Shaping a nanobody against a bacterial DUF4325 domain-containing protein

The site on this bacterial DUF4325 domain-containing protein poses a mixed chemical problem. Its helices and loops set greasy and aromatic side chains beside polar and charged ones, so a binder must cover the former while leaving the latter with partners or access to water. All structures and outcomes here are computed by a structural model, and though plausible, they have not been verified by measurement.

Target: MDEVKKSVYQIVGNPVCVEADDGMKVYAVLKEFLDHNQTVSLSFLNVEMLTSAFLNTAIGLLYKDYPEEIIKRYVKLEDMQPTDAELLKRVVNTAKLYYKDPERMKKSVKAILGEE

Starting nanobody: QVQLVESGGGLVQAGGSLRLSCAASGSIFGINLMGWYRQAPGKQRELVAVILAGFGPFYADSVEGRSTISSDNAKNTVYLQLSSLKPEDTAVYYCNARLDDYDPATGEGDYWGQGTQVTVSS

Predicted complex (target, then binder):
Amino acid sequence: MDEVKKSVYQIVGNPVCVEADDGMKVYAVLKEFLDHNQTVSLSFLNVEMLTSAFLNTAIGLLYKDYPEEIIKRYVKLEDMQPTDAELLKRVVNTAKLYYKDPERMKKSVKAILGEE
Amino acid sequence: QVQLVESGGGLVQAGGSLRLSCAASGSIFGINLMGWYRQAPGKQRELVAVILAGFGPFYADSVEGRSTISSDNAKNTVYLQLSSLKPEDTAVYYCNARLDDYDPATGEGDYWGQGTQVTVSS
Repeated sequence: MDEVKKSVYQIVGNPVCVEADDGMKVYAVLKEFLDHNQTVSLSFLNVEMLTSAFLNTAIGLLYKDYPEEIIKRYVKLEDMQPTDAELLKRVVNTAKLYYKDPERMKKSVKAILGEE
Repeated sequence: QVQLVESGGGLVQAGGSLRLSCAASGSIFGINLMGWYRQAPGKQRELVAVILAGFGPFYADSVEGRSTISSDNAKNTVYLQLSSLKPEDTAVYYCNARLDDYDPATGEGDYWGQGTQVTVSS
């Protein structure tokens, strides 16, 4: 099955990817591929700024609607800078807790915020 | 840098309600979470509620069911609606914002408001 490539920059229309609403545009594109069992490669080329607010919807929201193994099978990410890839790892870990394990999320948030 | 301005505190009767506001300005796009803590006299500061940007709200057990946190992204403002207030809710309420680059070792990326007093009379 041939890989289709999509550009974050082209989907958003802006190299500054900082808002959750713009992340929803990326989510909607990825959802179409996932709903049809199709592989997509998402490129971050020409993205100049990424935030967790954007990534929490663009990628993180997939973990609400799809099993992790399905996301990993069909969604491939390319052209991320190392610091952005580290931010994405944190986004994915938080999304898995927030949507799938709310009791562990409570403990993690309290520890991060200095409650425990 | 991020600046946080709180408002809405005051004196209220037990069983009453208050709405706290926190407006953020400055380098706001990197904010990962915003929310509210409180500190009563002689007690440690404790979490009340936060909004995780792009995800949603998270509440401490002590206020679950009696509080609602919300945001107005157009105004970069977070609100905390407190209802069914008890004298035990008397505290200084602080707004907090944390950035994506928050470093717990140095405290960099962690911003706090000045605090607003909430006093609940019996």

Numbering runs sequentially along each chain, not by an antibody scheme. Each step makes one mutation in the best design so far and is compared with that design. Mutated positions belong to the binder, and the residues they touch belong to the target.

1. What does F to L at position 58 do, where the CDR2 ring lies against target M105, K106 and V109? Predicted binding is stronger, and the mutation is kept. Leucine still touches M105 and V109 and trades K106 for Y98. A smaller, branched side chain may settle more easily onto this greasy helix.

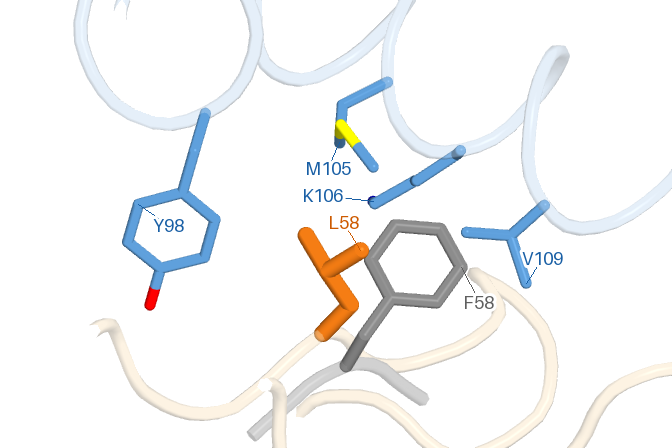
F to L at position 58 with target Y98, M105, K106 and V109, showing the old side chain in gray, the new in orange and the target's residues in blue. The close-ups each come from a single predicted structure, whose polar contacts are dashed; the text counts only contacts that most of the models share.

2. What about F to Y at position 55, a CDR2 residue nestled among target N56, G60, T94, A95, Y98 and Y99? The variant underperforms badly in silico, so F55 stays. Tyrosine hydrogen-bonds to N56 and the A95 backbone but loses G60. The new bonds may not repay the cost of burying a hydroxyl.

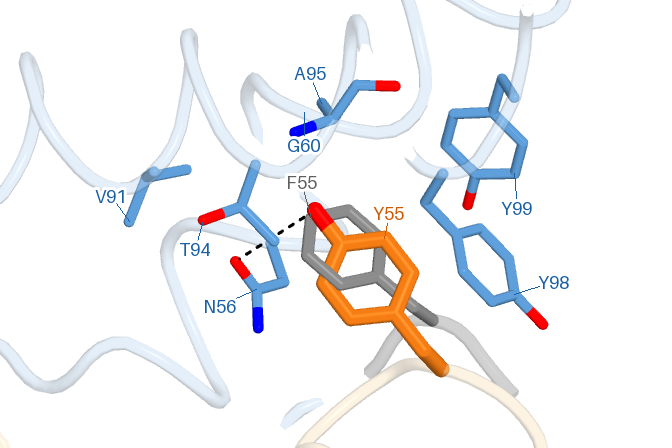
F to Y at position 55, with target N56, G60, T94, A95, Y98 and Y99.

3. How does F to Y at position 29 fare, where CDR1 rests on target V18? Predicted binding is about the same, and F29 remains. Tyrosine covers V18 too, its hydroxyl apparently adding little.

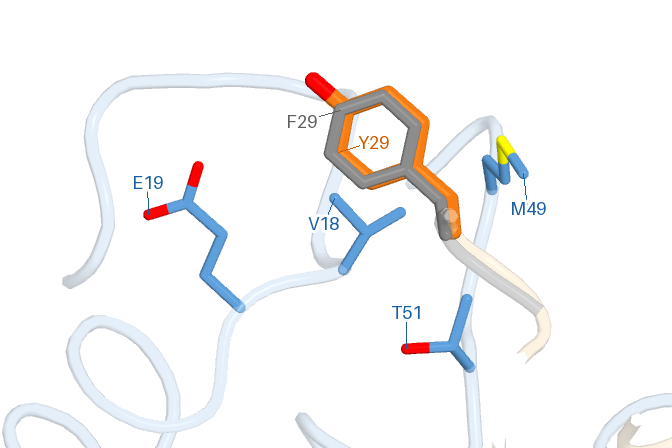
F to Y at position 29, with target V18, E19, M49 and T51.

4. What follows from F to M at position 55, replacing the ring in the pocket between target N56 and Y99? This is expected to enhance affinity and becomes the best design so far. Methionine keeps the ring's partners except G60. Its flexible, nonpolar chain probably fits the pocket with less crowding.

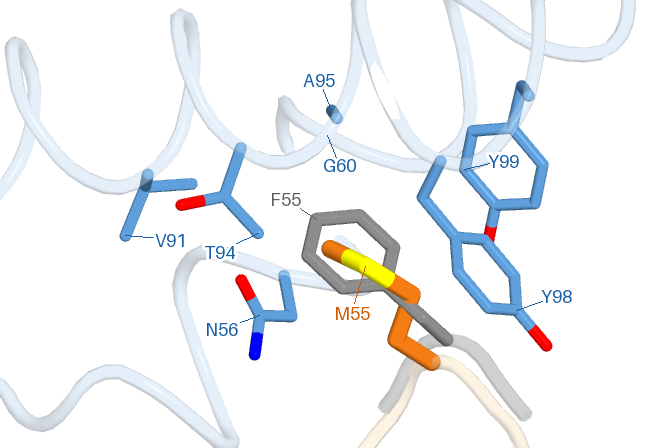
F to M at position 55, with target N56, G60, T94, A95, Y98 and Y99.

5. Does G to S at position 30 matter, when this CDR1 glycine only grazes target T51? The variant outperforms in silico and is carried forward. Serine merely brushes M49 and T51, so its own contacts explain little, though it may steady the loop. Elsewhere, binder L33 and L47 gain contact with target L113, and binder Y37 leaves L113 to hydrogen-bond with target E115.

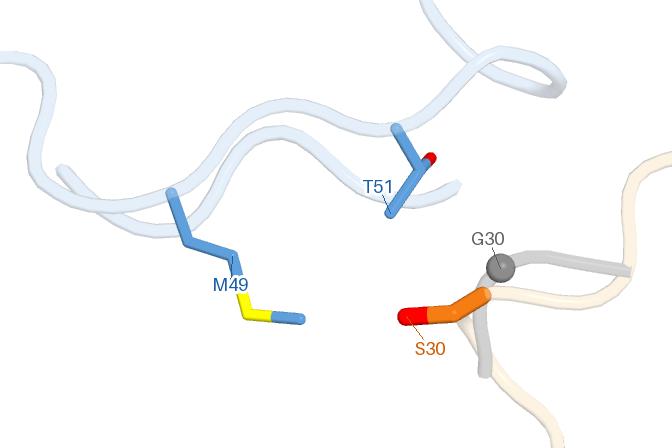
G to S at position 30, with target M49 and T51.

6. With binder S30 in place, what does M to F at position 55 do in the pocket lined by target N56, T94, A95, Y98 and Y99? Predicted binding is much weaker, so methionine stays. The ring regains G60, but binder L47 and V50 lose target L113. The rigid ring may hinder seating elsewhere.

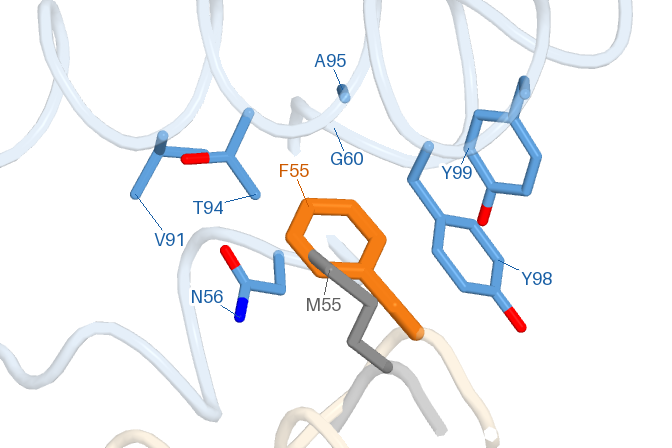
M to F at position 55, with target N56, G60, T94, A95, Y98 and Y99.

7. What happens with F to S at position 29, the ring covering target V18? This is expected to be a far weaker binder and is dropped. The model cannot place it reliably, so its contacts are unknown. Since tyrosine is tolerated, a large side chain over V18 seems important.

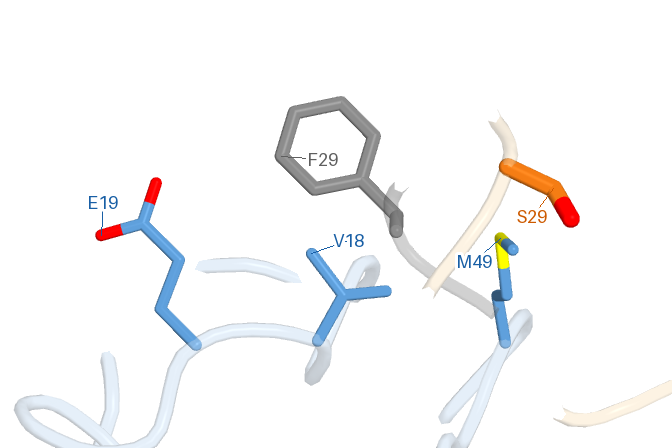
F to S at position 29, laid onto the earlier pose, with target V18, E19 and M49.

8. And R to V at position 98, where the CDR3 arginine forms a salt bridge with target E115 and a hydrogen bond to the L113 backbone? Expected affinity falls sharply, and arginine is retained. No dependable pose emerges. Short, uncharged valine can supply neither interaction, which is the likely cause.

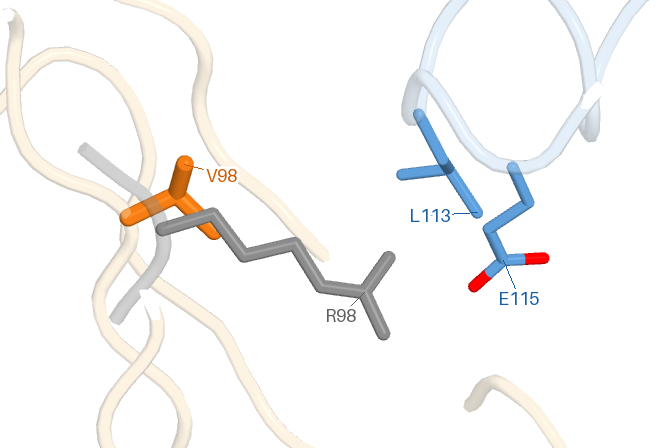
R to V at position 98, laid onto the earlier pose, with target L113 and E115.

9. What comes of D to L at position 100, a CDR3 residue that hydrogen-bonds to target S52's side chain and backbone, touches L87 and bonds through its own backbone to R90? It underperforms heavily in silico and is set aside. The binder shifts, leaving leucine against L87 and V91. Greasy contact apparently cannot replace the lost hydrogen bonds.

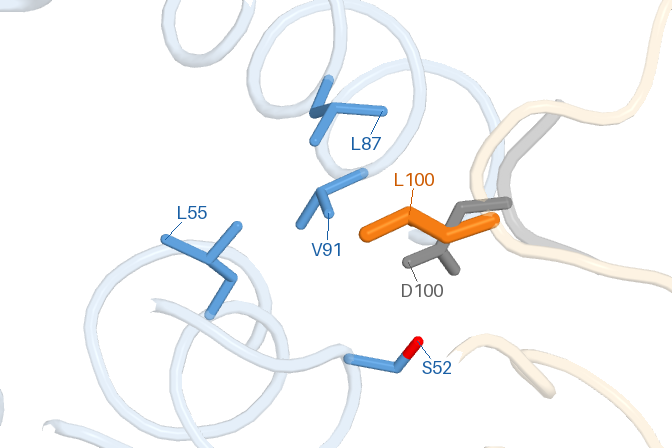
D to L at position 100, the old binder laid onto the new pose, with target S52, L55, L87 and V91.

10. How about L to T at position 58, which now covers target M105, V109, I112 and L113? Predicted binding is far weaker, so leucine stays. In a shifted pose, threonine hydrogen-bonds to Y98 and leaves that patch. It is probably too short and polar to cover it.

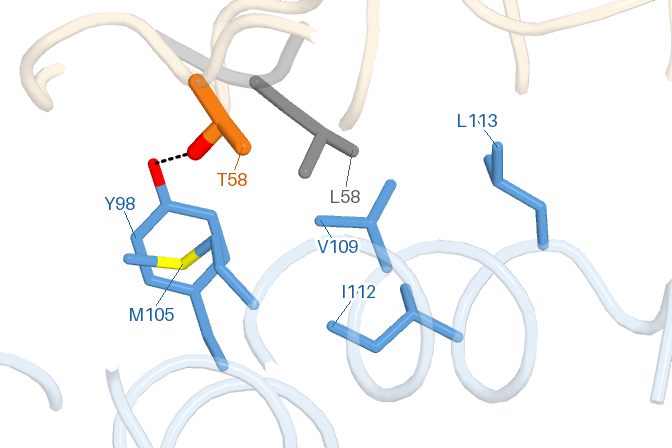
L to T at position 58, with target Y98, M105, V109, I112 and L113.

11. What does N to Y at position 32 bring, where CDR1 hydrogen-bonds to target S52? The mutation is expected to reduce affinity and is not kept. Tyrosine reaches R90 and hydrogen-bonds to T94, but the S52 bond goes and the binder moves. The ring may be too large for the original arrangement.

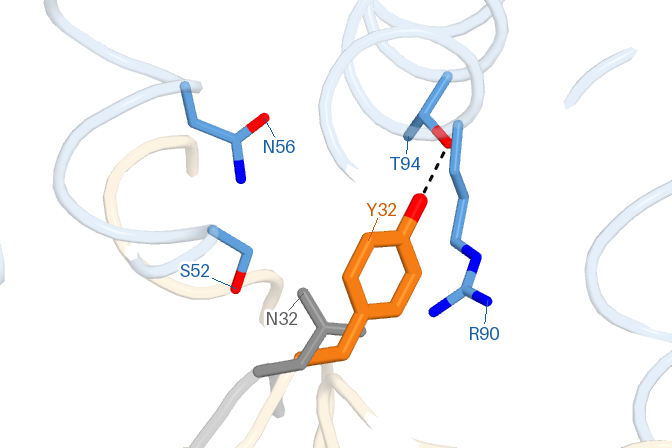
N to Y at position 32, with target S52, N56, R90 and T94.

12. How does D to A at position 100 fare, trimming the side chain bonded to target S52? Predicted binding weakens greatly, and aspartate remains. The pose changes, with alanine only skimming S52, L87, R90 and V91. Excess bulk therefore seems an unlikely sole explanation for step 9.

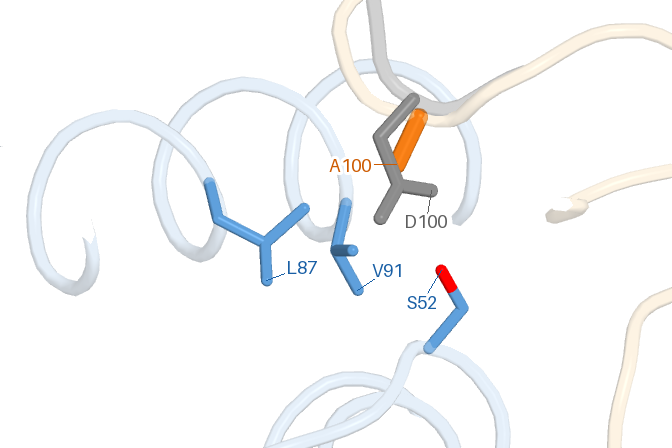
D to A at position 100, the old binder laid onto the new pose, with target S52, L87 and V91.

13. And D to I at position 100, at that same link to target S52? This is expected to be a much weaker binder and is discarded. Isoleucine presses on S52, L87, R90 and V91 in an altered pose. All three nonpolar replacements lose the hydrogen bonds here, along with binder N32's bond to S52, suggesting that aspartate positions its neighbours too.

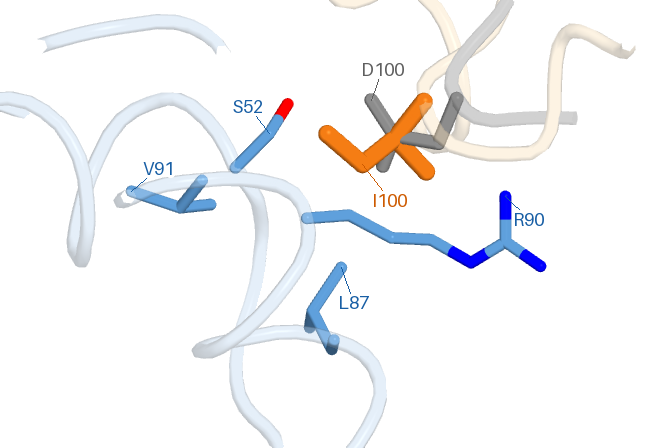
D to I at position 100, the old binder laid onto the new pose, with target S52, L87, R90 and V91.

14. What does N to D at position 32 do, adding charge to the side chain bonded to target S52? It is expected to reduce affinity greatly, so asparagine stays. The S52 bond survives, though some packing on target I112, L113 and E115 is lost. Local contacts do not explain the drop; a second negative charge near binder D100 may be costly.

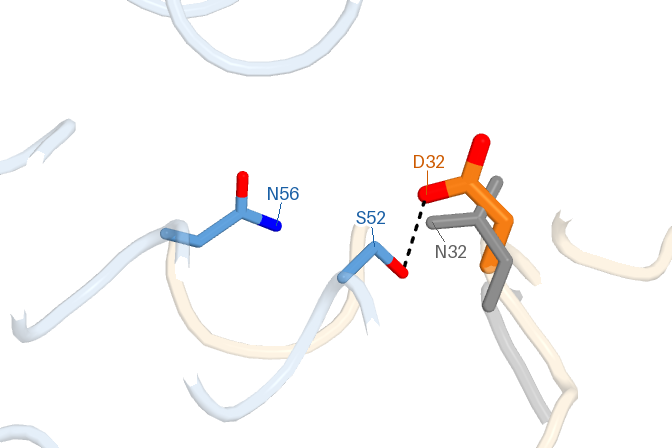
N to D at position 32, with target S52 and N56.

15. What of I to H at position 31, a CDR1 residue in only faint contact with target S52? The variant underperforms by a wide margin in silico and is left behind. Its backbone hydrogen-bonds to S52, while binder N32 loses its own bond there. Isoleucine may help hold the loop's shape.

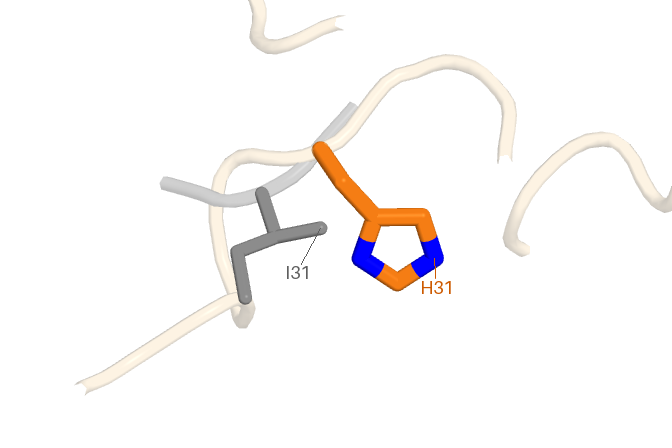
I to H at position 31, with no target residue close enough to draw.

16. How does M to Q at position 55 suit the pocket where methionine meets target N56, T94, A95, Y98 and Y99? Predicted binding is much weaker, and methionine is retained. The binder shifts; glutamine touches N56 and hydrogen-bonds to Y99 but loses the rest. Similar length evidently is not enough without nonpolar character.

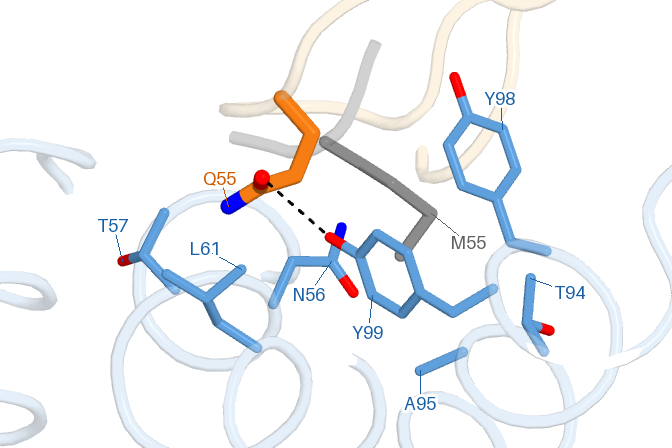
M to Q at position 55, with target N56, T57, T94, A95, Y98 and Y99.

17. What changes with A to Q at position 53, where CDR2 touches the target's own A53 and bonds through its backbone to target N56? Expected affinity is essentially unchanged, so alanine stays. Glutamine preserves both interactions, suggesting that the backbone matters more than the side chain.

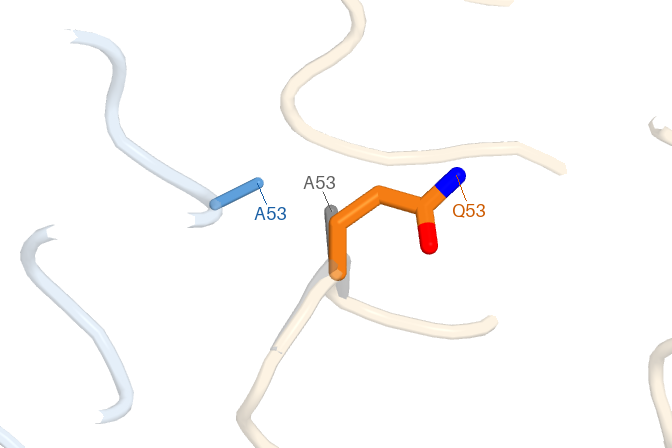
A to Q at binder position 53, with the target's A53.

18. What results from P to D at position 57, whose CDR2 backbone hydrogen-bonds to target Y98? This is expected to be a far weaker binder and is not adopted. The bond persists, but the pose moves and binder L47 and V50 lose target L113. Proline's rigidity may keep the loop in register.

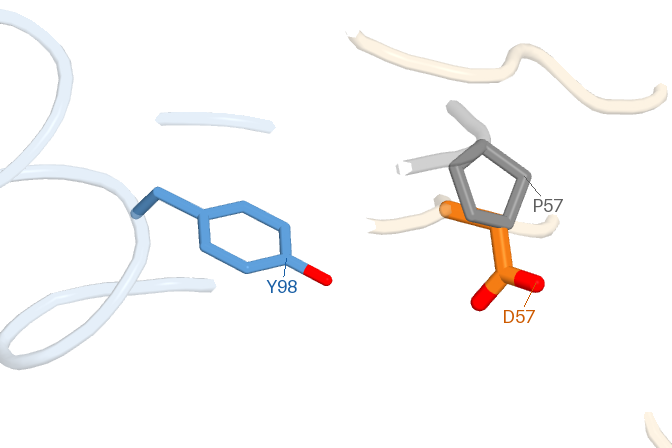
P to D at position 57, with target Y98.

19. What does S to R at position 30 do, where serine lightly brushes target M49 and T51? The two perform about equally in silico, and serine stays. Arginine lies against M49 and hydrogen-bonds to the L50 backbone, gains perhaps offset by the cost of ordering a long side chain.

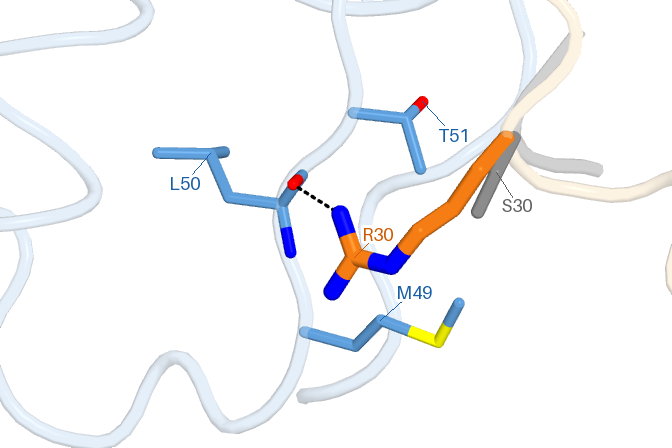
S to R at position 30, with target M49, L50 and T51.

The best design overall comes from step 5 and combines F to L at position 58, F to M at position 55 and G to S at position 30. Its predicted binding is far stronger than the starting nanobody's, and its interface is modelled with confidence.

Final nanobody: QVQLVESGGGLVQAGGSLRLSCAASGSIFSINLMGWYRQAPGKQRELVAVILAGMGPLYADSVEGRSTISSDNAKNTVYLQLSSLKPEDTAVYYCNARLDDYDPATGEGDYWGQGTQVTVSS

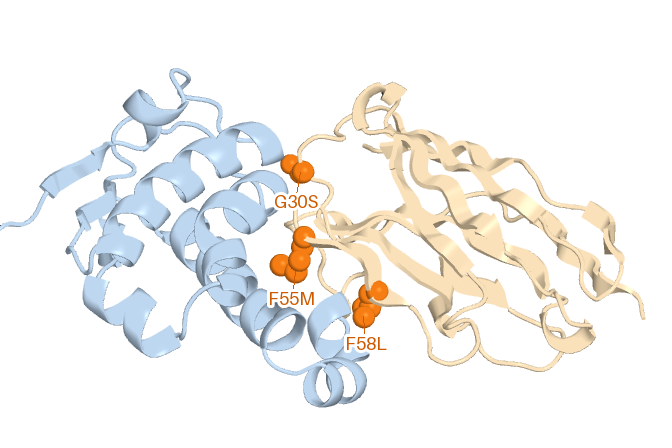
The final complex, with the target in pale blue, the binder in pale orange and the side chains that differ from the start as orange spheres.

The predictions favor flexible or branched nonpolar side chains in CDR2: methionine at binder position 55 for the pocket by target Y98 and Y99, and leucine at 58 for the patch from target M105 to L113. They also favor a ring at binder 29 over target V18, binder N32 and D100 bonded to target S52, and binder R98 paired with target E115. Binder I31 and P57 seem worth keeping, possibly for loop shape. Position 30 does better with serine than glycine and accepts arginine, while 53 tolerates glutamine.

The predictions disfavor rings or an amide at binder position 55, a short polar residue at 29 or 58, nonpolar replacements at 98 or 100, and bulk or negative charge at 32. On this target, a new hydrogen bond seldom appears to repay disturbed packing.